Client: The target is a DUF2283 domain-containing protein from Thermoprotei: MSDQENKKFNIYDLNNLWIEYDKQNDSLYIYFAPENVEAEESFLIGDDVIVAVKDDSLISITIMNFSKRIGVELC

The starting nanobody, numbered sequentially along its chain, is: QVQLVEYGGGSVQAGGYLRLSCVASGSTSNIVSMGWYRQAPGKERELVASITINDSTEYADSVKGRFTISRDNAKNTVYLQMNSLKPEDTAVYYCAALVLRRGLVYYWGQGTQVTVSS

Co-folded model of the target and the binder:
Amino acid sequence: MSDQENKKFNIYDLNNLWIEYDKQNDSLYIYFAPENVEAEESFLIGDDVIVAVKDDSLISITIMNFSKRIGVELC
Amino acid sequence: QVQLVEYGGGSVQAGGYLRLSCVASGSTSNIVSMGWYRQAPGKERELVASITINDSTEYADSVKGRFTISRDNAKNTVYLQMNSLKPEDTAVYYCAALVLRRGLVYYWGQGTQVTVSS
Repeated sequence: MSDQENKKFNIYDLNNLWIEYDKQNDSLYIYFAPENVEAEESFLIGDDVIVAVKDDSLISITIMNFSKRIGVELC
Repeated sequence: QVQLVEYGGGSVQAGGYLRLSCVASGSTSNIVSMGWYRQAPGKERELVASITINDSTEYADSVKGRFTISRDNAKNTVYLQMNSLKPEDTAVYYCAALVLRRGLVYYWGQGTQVTVSS
């Protein structure tokens, strides 16, 4: 039972979904929490995606090198 | 916030070695990478070496094979071992931390001088 159980990540607050592009850092931020919620942990996936969590719930996803990832030049 | 303090700079003759360390304090739980940048007079600040929380490393071509970055998670400390130093390595070396808060923010140390005389 326990050795086959998959972990599930909940979205912290889907009612606070919003997206921001940071031109200076060429990064896309996807937020699932209001600004006053601080992450407890961050996980780096590969070299360019950061997943931030609190209480086992997803607070944000950050996609670095965003313009390269989608194949366009953004200014 | 995050404060960074560098240690280990100084003067050395060419062919010598130095080891820099950088201690992070404050709100360190969301540091996603740390590294070293350097700035020589009249030049722009450039990446020397970086290490992520996954221990993935990156080096400037000019230092590959001579410099090694490492970290100690228990102490929020990153190290730069600099071997086979050249006069061209003379610069102010800055520790940097990339932190995710509400967006990505770089925090910088005050810098430490490294001088390599021929």

How does it sit?

Consultant: All structures and effects here are model predictions, and real binding may differ. The nanobody's loops lie mainly across the target's strands. In CDR1, Asn30 hydrogen-bonds to target Ser42, and Val32 touches target Ile50. In CDR2, Thr52, Ile53 and Asn54 surround target Leu44. CDR3 sets Leu100 against target Ile50, with Arg102 and Leu104 reaching toward target Tyr31 and Tyr29, respectively.

Client: What do N30E and L104F do together?

Consultant: They are predicted to be harmless, without improving the design. Glu30 trades the bond to target Ser42 for one to Ala39's backbone, but approaches the like-charged Glu38. Phe104 reaches target Ile50 yet loses Leu104's backbone bonds to Asn25 and Tyr29. Gains and losses may cancel.

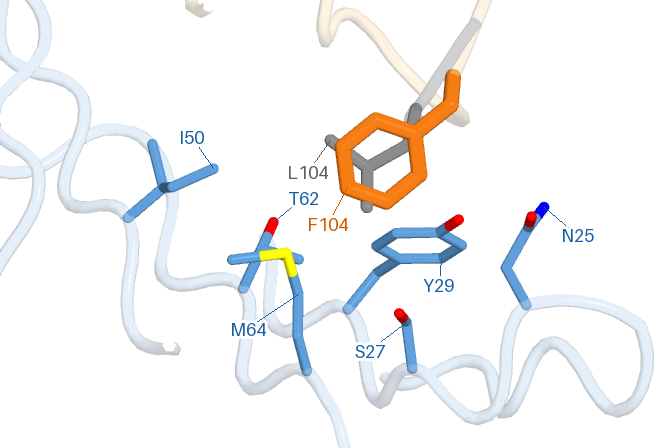
L104F, with the old side chain gray, the new one orange, and target residues including Asn25, Tyr29 and Ile50 blue. Each close-up shows one of several predicted models, with close polar atoms joined by dashes; only those that persist from model to model count as bonds in the text.

Client: And T52D with I53G?

Consultant: That pair is predicted to be harmful. Both original residues rest against target Leu44, and the variant cannot be placed reliably. Adding charge and removing a side chain could each spoil that greasy contact.

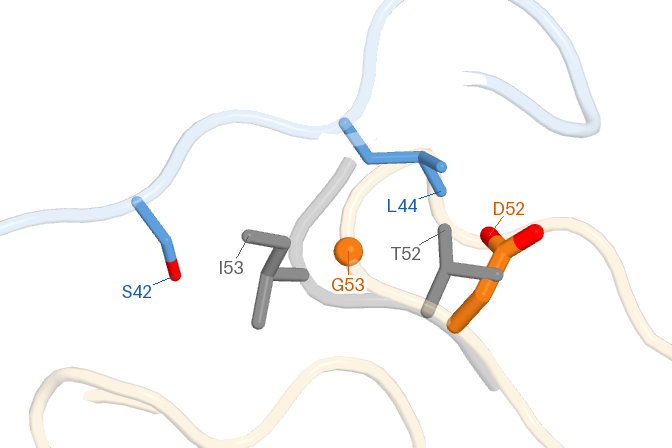
T52D and I53G beside target Ser42 and Leu44.

Client: How about S29V with V32F?

Consultant: The prediction is essentially unchanged. Ser29 grazes target Glu40, and Val29 finds no lasting partner. Phe32 keeps target Ile50 and adds Ser42, so a ring seems to fit without benefit.

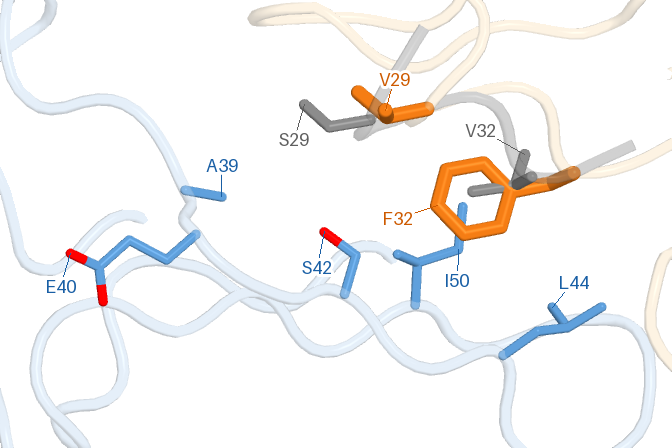
S29V and V32F near target Glu40, Ser42 and Ile50.

Client: What happens with R102L?

Consultant: It is predicted to be harmless. Arg102 touches target Trp18, Tyr31 and Glu35 and bonds to Ala33's backbone, while leucine only brushes Tyr31 and Glu35. Those contacts apparently contribute little here.

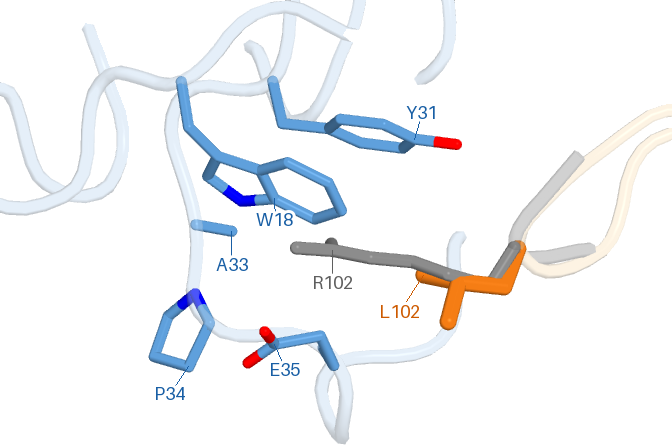
R102L with target Trp18, Tyr31, Ala33 and Glu35.

Client: And Y106R?

Consultant: No real change is expected. Tyr106 only skims target Asn25, and arginine settles against nothing, suggesting a peripheral position.

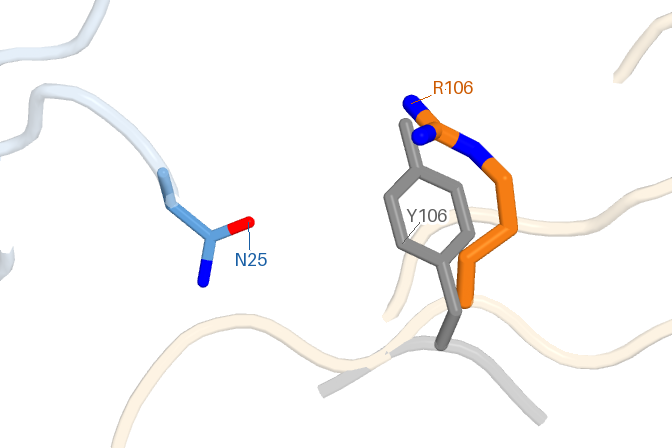
Y106R near target Asn25.

Client: What about T52S with N54E?

Consultant: Harmful, by prediction. Thr52 and Asn54 both touch target Leu44, with Asn54 also bonding to its backbone, and no dependable pose emerges without them. Serine lacks threonine's methyl, and glutamate cannot donate asparagine's hydrogen bond; either could matter.

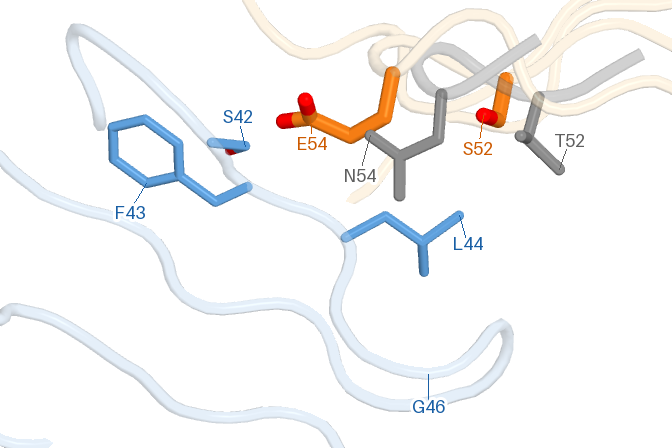
T52S and N54E with target Leu44 and Gly46.

Client: What does L100F do?

Consultant: It is predicted to be harmless. Phenylalanine keeps leucine's contact with target Ile50, adds Tyr29, Ala39 and Ala52, and makes a backbone bond to Ser42. The contacts don't explain why this brings no gain.

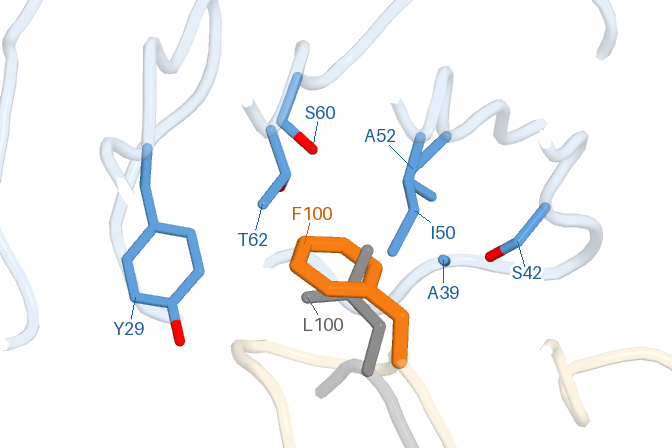
L100F among target Tyr29, Ala39, Ile50 and Ala52.

Client: And I53H?

Consultant: This single edit is predicted to be harmful. Isoleucine leans on target Leu44, whereas histidine leaves the pose uncertain. A polar ring probably suits that hydrophobic neighbor poorly.

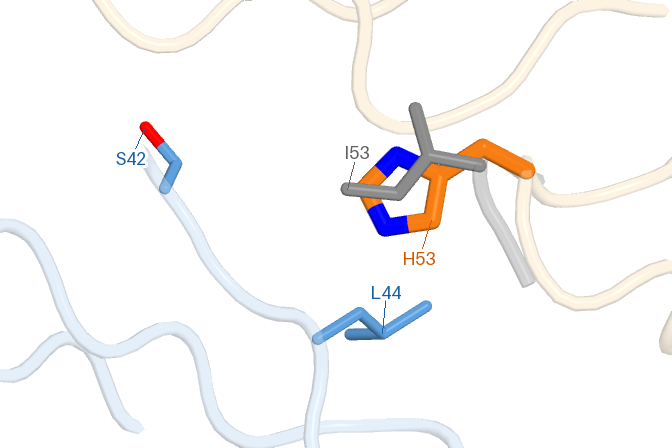
I53H beside target Ser42 and Leu44.

Client: How does L100Y fare?

Consultant: It comes out neutral in the predictions. Tyrosine touches the same target residues as phenylalanine and hydrogen-bonds to Ser60. Binder Arg102 loses target Trp18 and Tyr31, however, which may offset that.

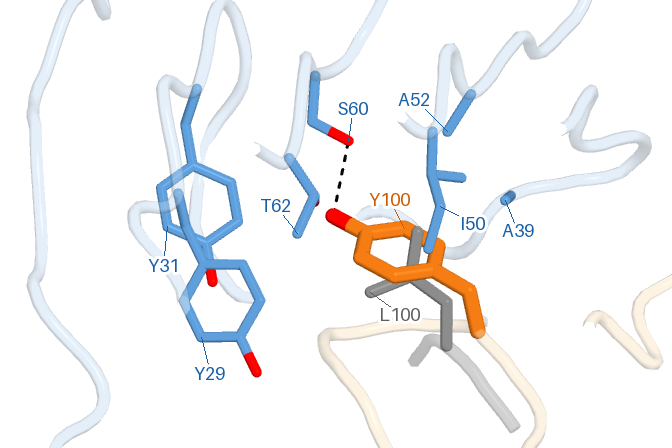
L100Y with target Tyr29, Ile50, Ala52 and Ser60.

Client: What about S56D with L100R?

Consultant: Together they are predicted to be harmful, leaving no trustworthy pose. Ser56 lies near target Asp47, which could repel aspartate, and arginine brings charge to Leu100's place against target Ile50. Either might be responsible.

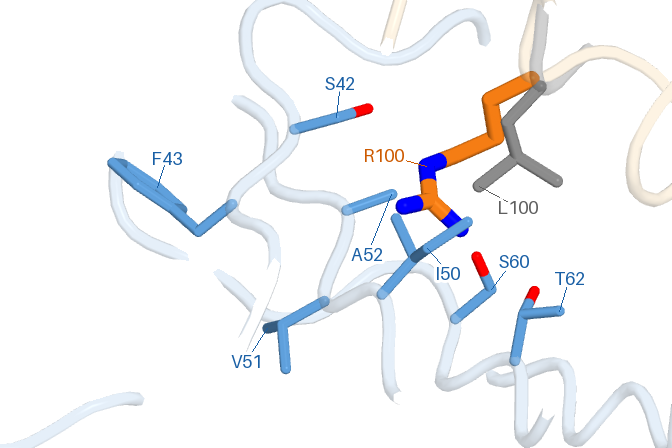
L100R, with the variant laid onto the earlier design's pose, near target Ile50, Ala52 and Thr62.

Client: And I53L?

Consultant: Predicted to be harmless. Leucine maintains the contact with target Leu44, consistent with a preference for aliphatic side chains here. The starting design remains the current lead.

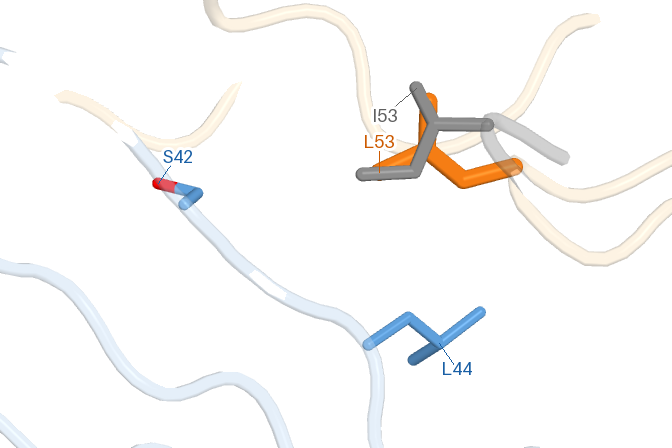
I53L next to target Ser42 and Leu44.

Client: What do S29T and V32I do?

Consultant: They are predicted to be helpful, and this variant becomes the current lead. Thr29 has no consistent partner, but Ile32 touches target Leu44 as well as Ile50. Its extra carbon may help bridge them, though the pair doesn't separate the two effects.

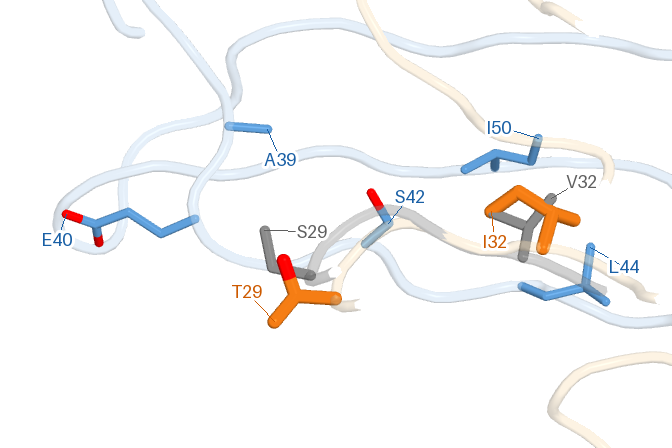
S29T and V32I with target Glu40, Leu44 and Ile50.

Client: On that lead, what about N54I with L100Q?

Consultant: The combination is predicted to be harmful. In the current lead, Asn54 bonds to the backbones of target Leu44 and Gly46; isoleucine touches Leu44 but makes neither bond. Gln100 keeps target Ile50 and bonds to Thr62, while binder Asn30 loses its bond to Ser42. The missing bonds are a plausible cause.

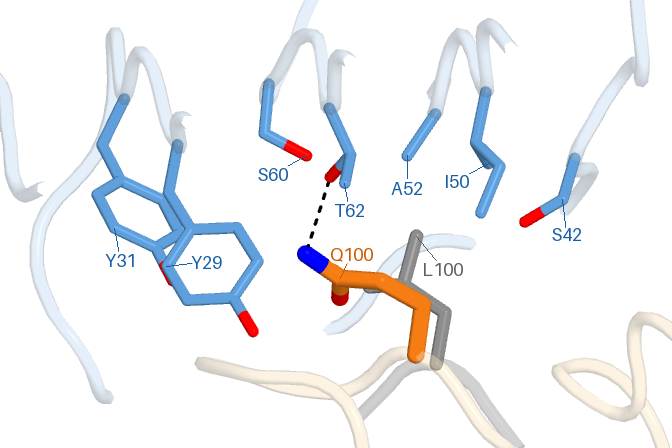
L100Q with target Ser42, Ile50 and Thr62.

Client: And G103I?

Consultant: Helpful, according to the prediction, so it joins the current lead. Glycine hardly reaches target Tyr29 and Tyr31. Isoleucine lies against Tyr29, and binder Arg102 gains a backbone bond to Tyr31. Covering the ring and stiffening the loop could both contribute.

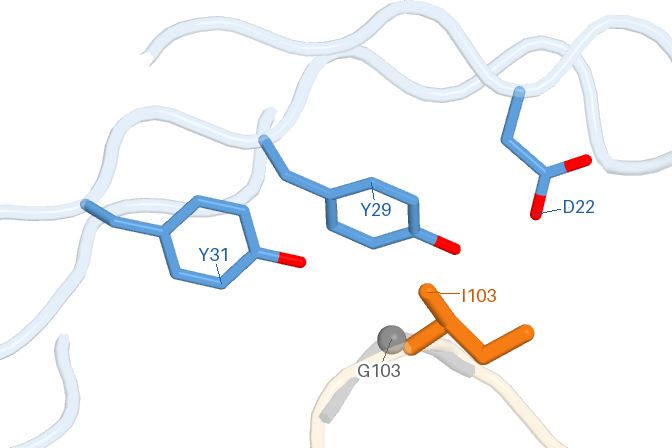
G103I beside target Asp22, Tyr29 and Tyr31.

Client: How about N54E with L100F?

Consultant: This variant is predicted to be harmful. Glu54 forfeits both bonds to the target's backbone, and binder Ile32 and Thr52 lose target Leu44. Phe100 keeps target Ile50 and adds Thr62. Since L100F alone is tolerated in the starting design, suspicion falls on N54E.

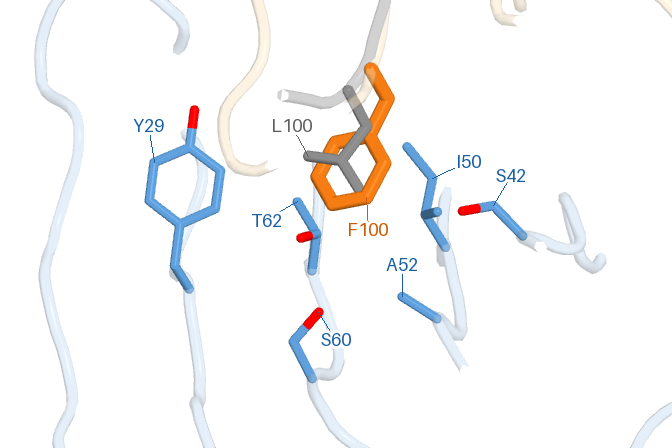
L100F near target Tyr29, Ile50 and Thr62.

Client: What does I32V do?

Consultant: The reversal is predicted to be harmful, so Ile32 stays. Valine still touches target Leu44 and Ile50, so the contacts alone don't explain it. Isoleucine may simply fill the space more snugly.

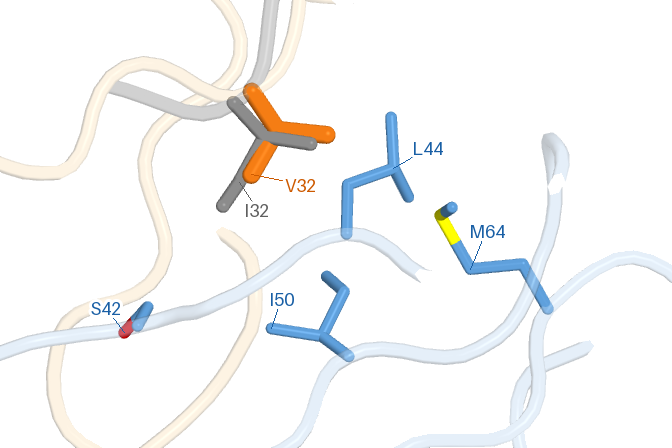
I32V with target Leu44 and Ile50.

Client: And I53V with L100Q?

Consultant: The pair is predicted to be helpful and is carried forward. Val53 holds on to target Leu44. Gln100 retains Ile50, adds Ser42 and hydrogen-bonds to Thr62, a polar partner that leucine's side chain cannot satisfy. Binder Thr29 now engages target Glu40, Glu41 and Ser42, although Asn54 no longer nestles against Leu44. Neither edit can take sole credit.

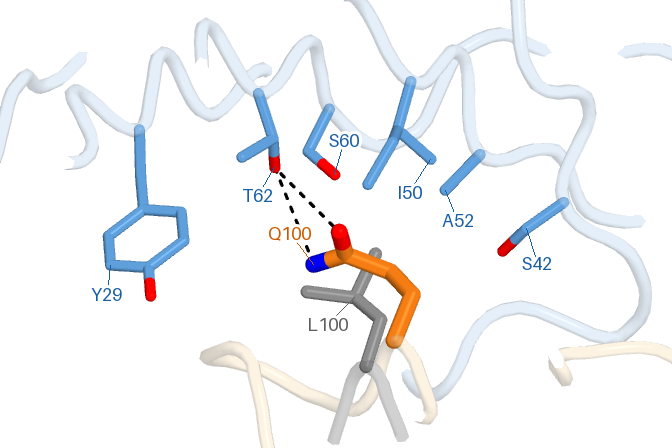
L100Q among target Ser42, Ile50, Ser60 and Thr62.

Client: Which design is best overall?

Consultant: That last variant, carrying S29T, V32I, I53V, L100Q and G103I. It is predicted to be far better than the start, with moderate confidence in its interface. Its sequence is: QVQLVEYGGGSVQAGGYLRLSCVASGSTTNIISMGWYRQAPGKERELVASITVNDSTEYADSVKGRFTISRDNAKNTVYLQMNSLKPEDTAVYYCAALVQRRILVYYWGQGTQVTVSS

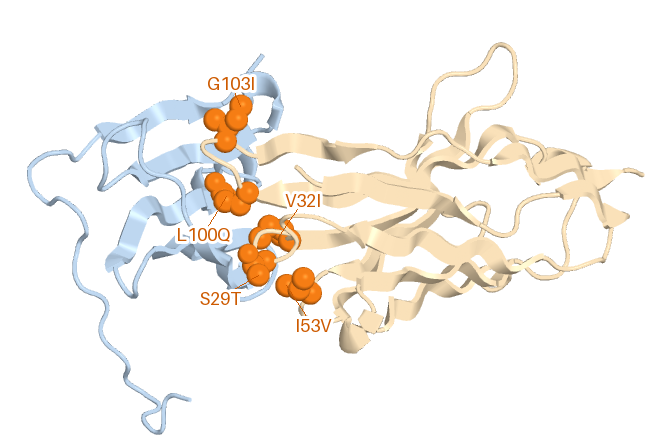
The final complex, with the target pale blue, the binder pale orange and the changed side chains as orange spheres.

Client: So what does this target want?

Consultant: The predictions favor aliphatic cover for target Leu44, Ile50 and Tyr29, supplied by binder Ile32, Val53 and Ile103, with Thr52 alongside. Around that they favor neutral hydrogen-bonding residues: binder Thr29 and Asn30 along target Glu40 to Ser42, Asn54 at the Leu44 and Gly46 backbone, and Gln100 at Thr62. Binder Leu104 covers target Thr62 and Met64. Binder Arg101 and Arg102 form salt bridges with target Glu38 and Glu20, though Arg102 is replaceable in the starting design.

Aromatic bulk at binder position 100 brings no predicted gain. Avoid histidine at 53 and shrinking Ile32 to valine. Be wary of replacing Asn54 or adding acidic residues to CDR2, although that evidence comes only from paired edits.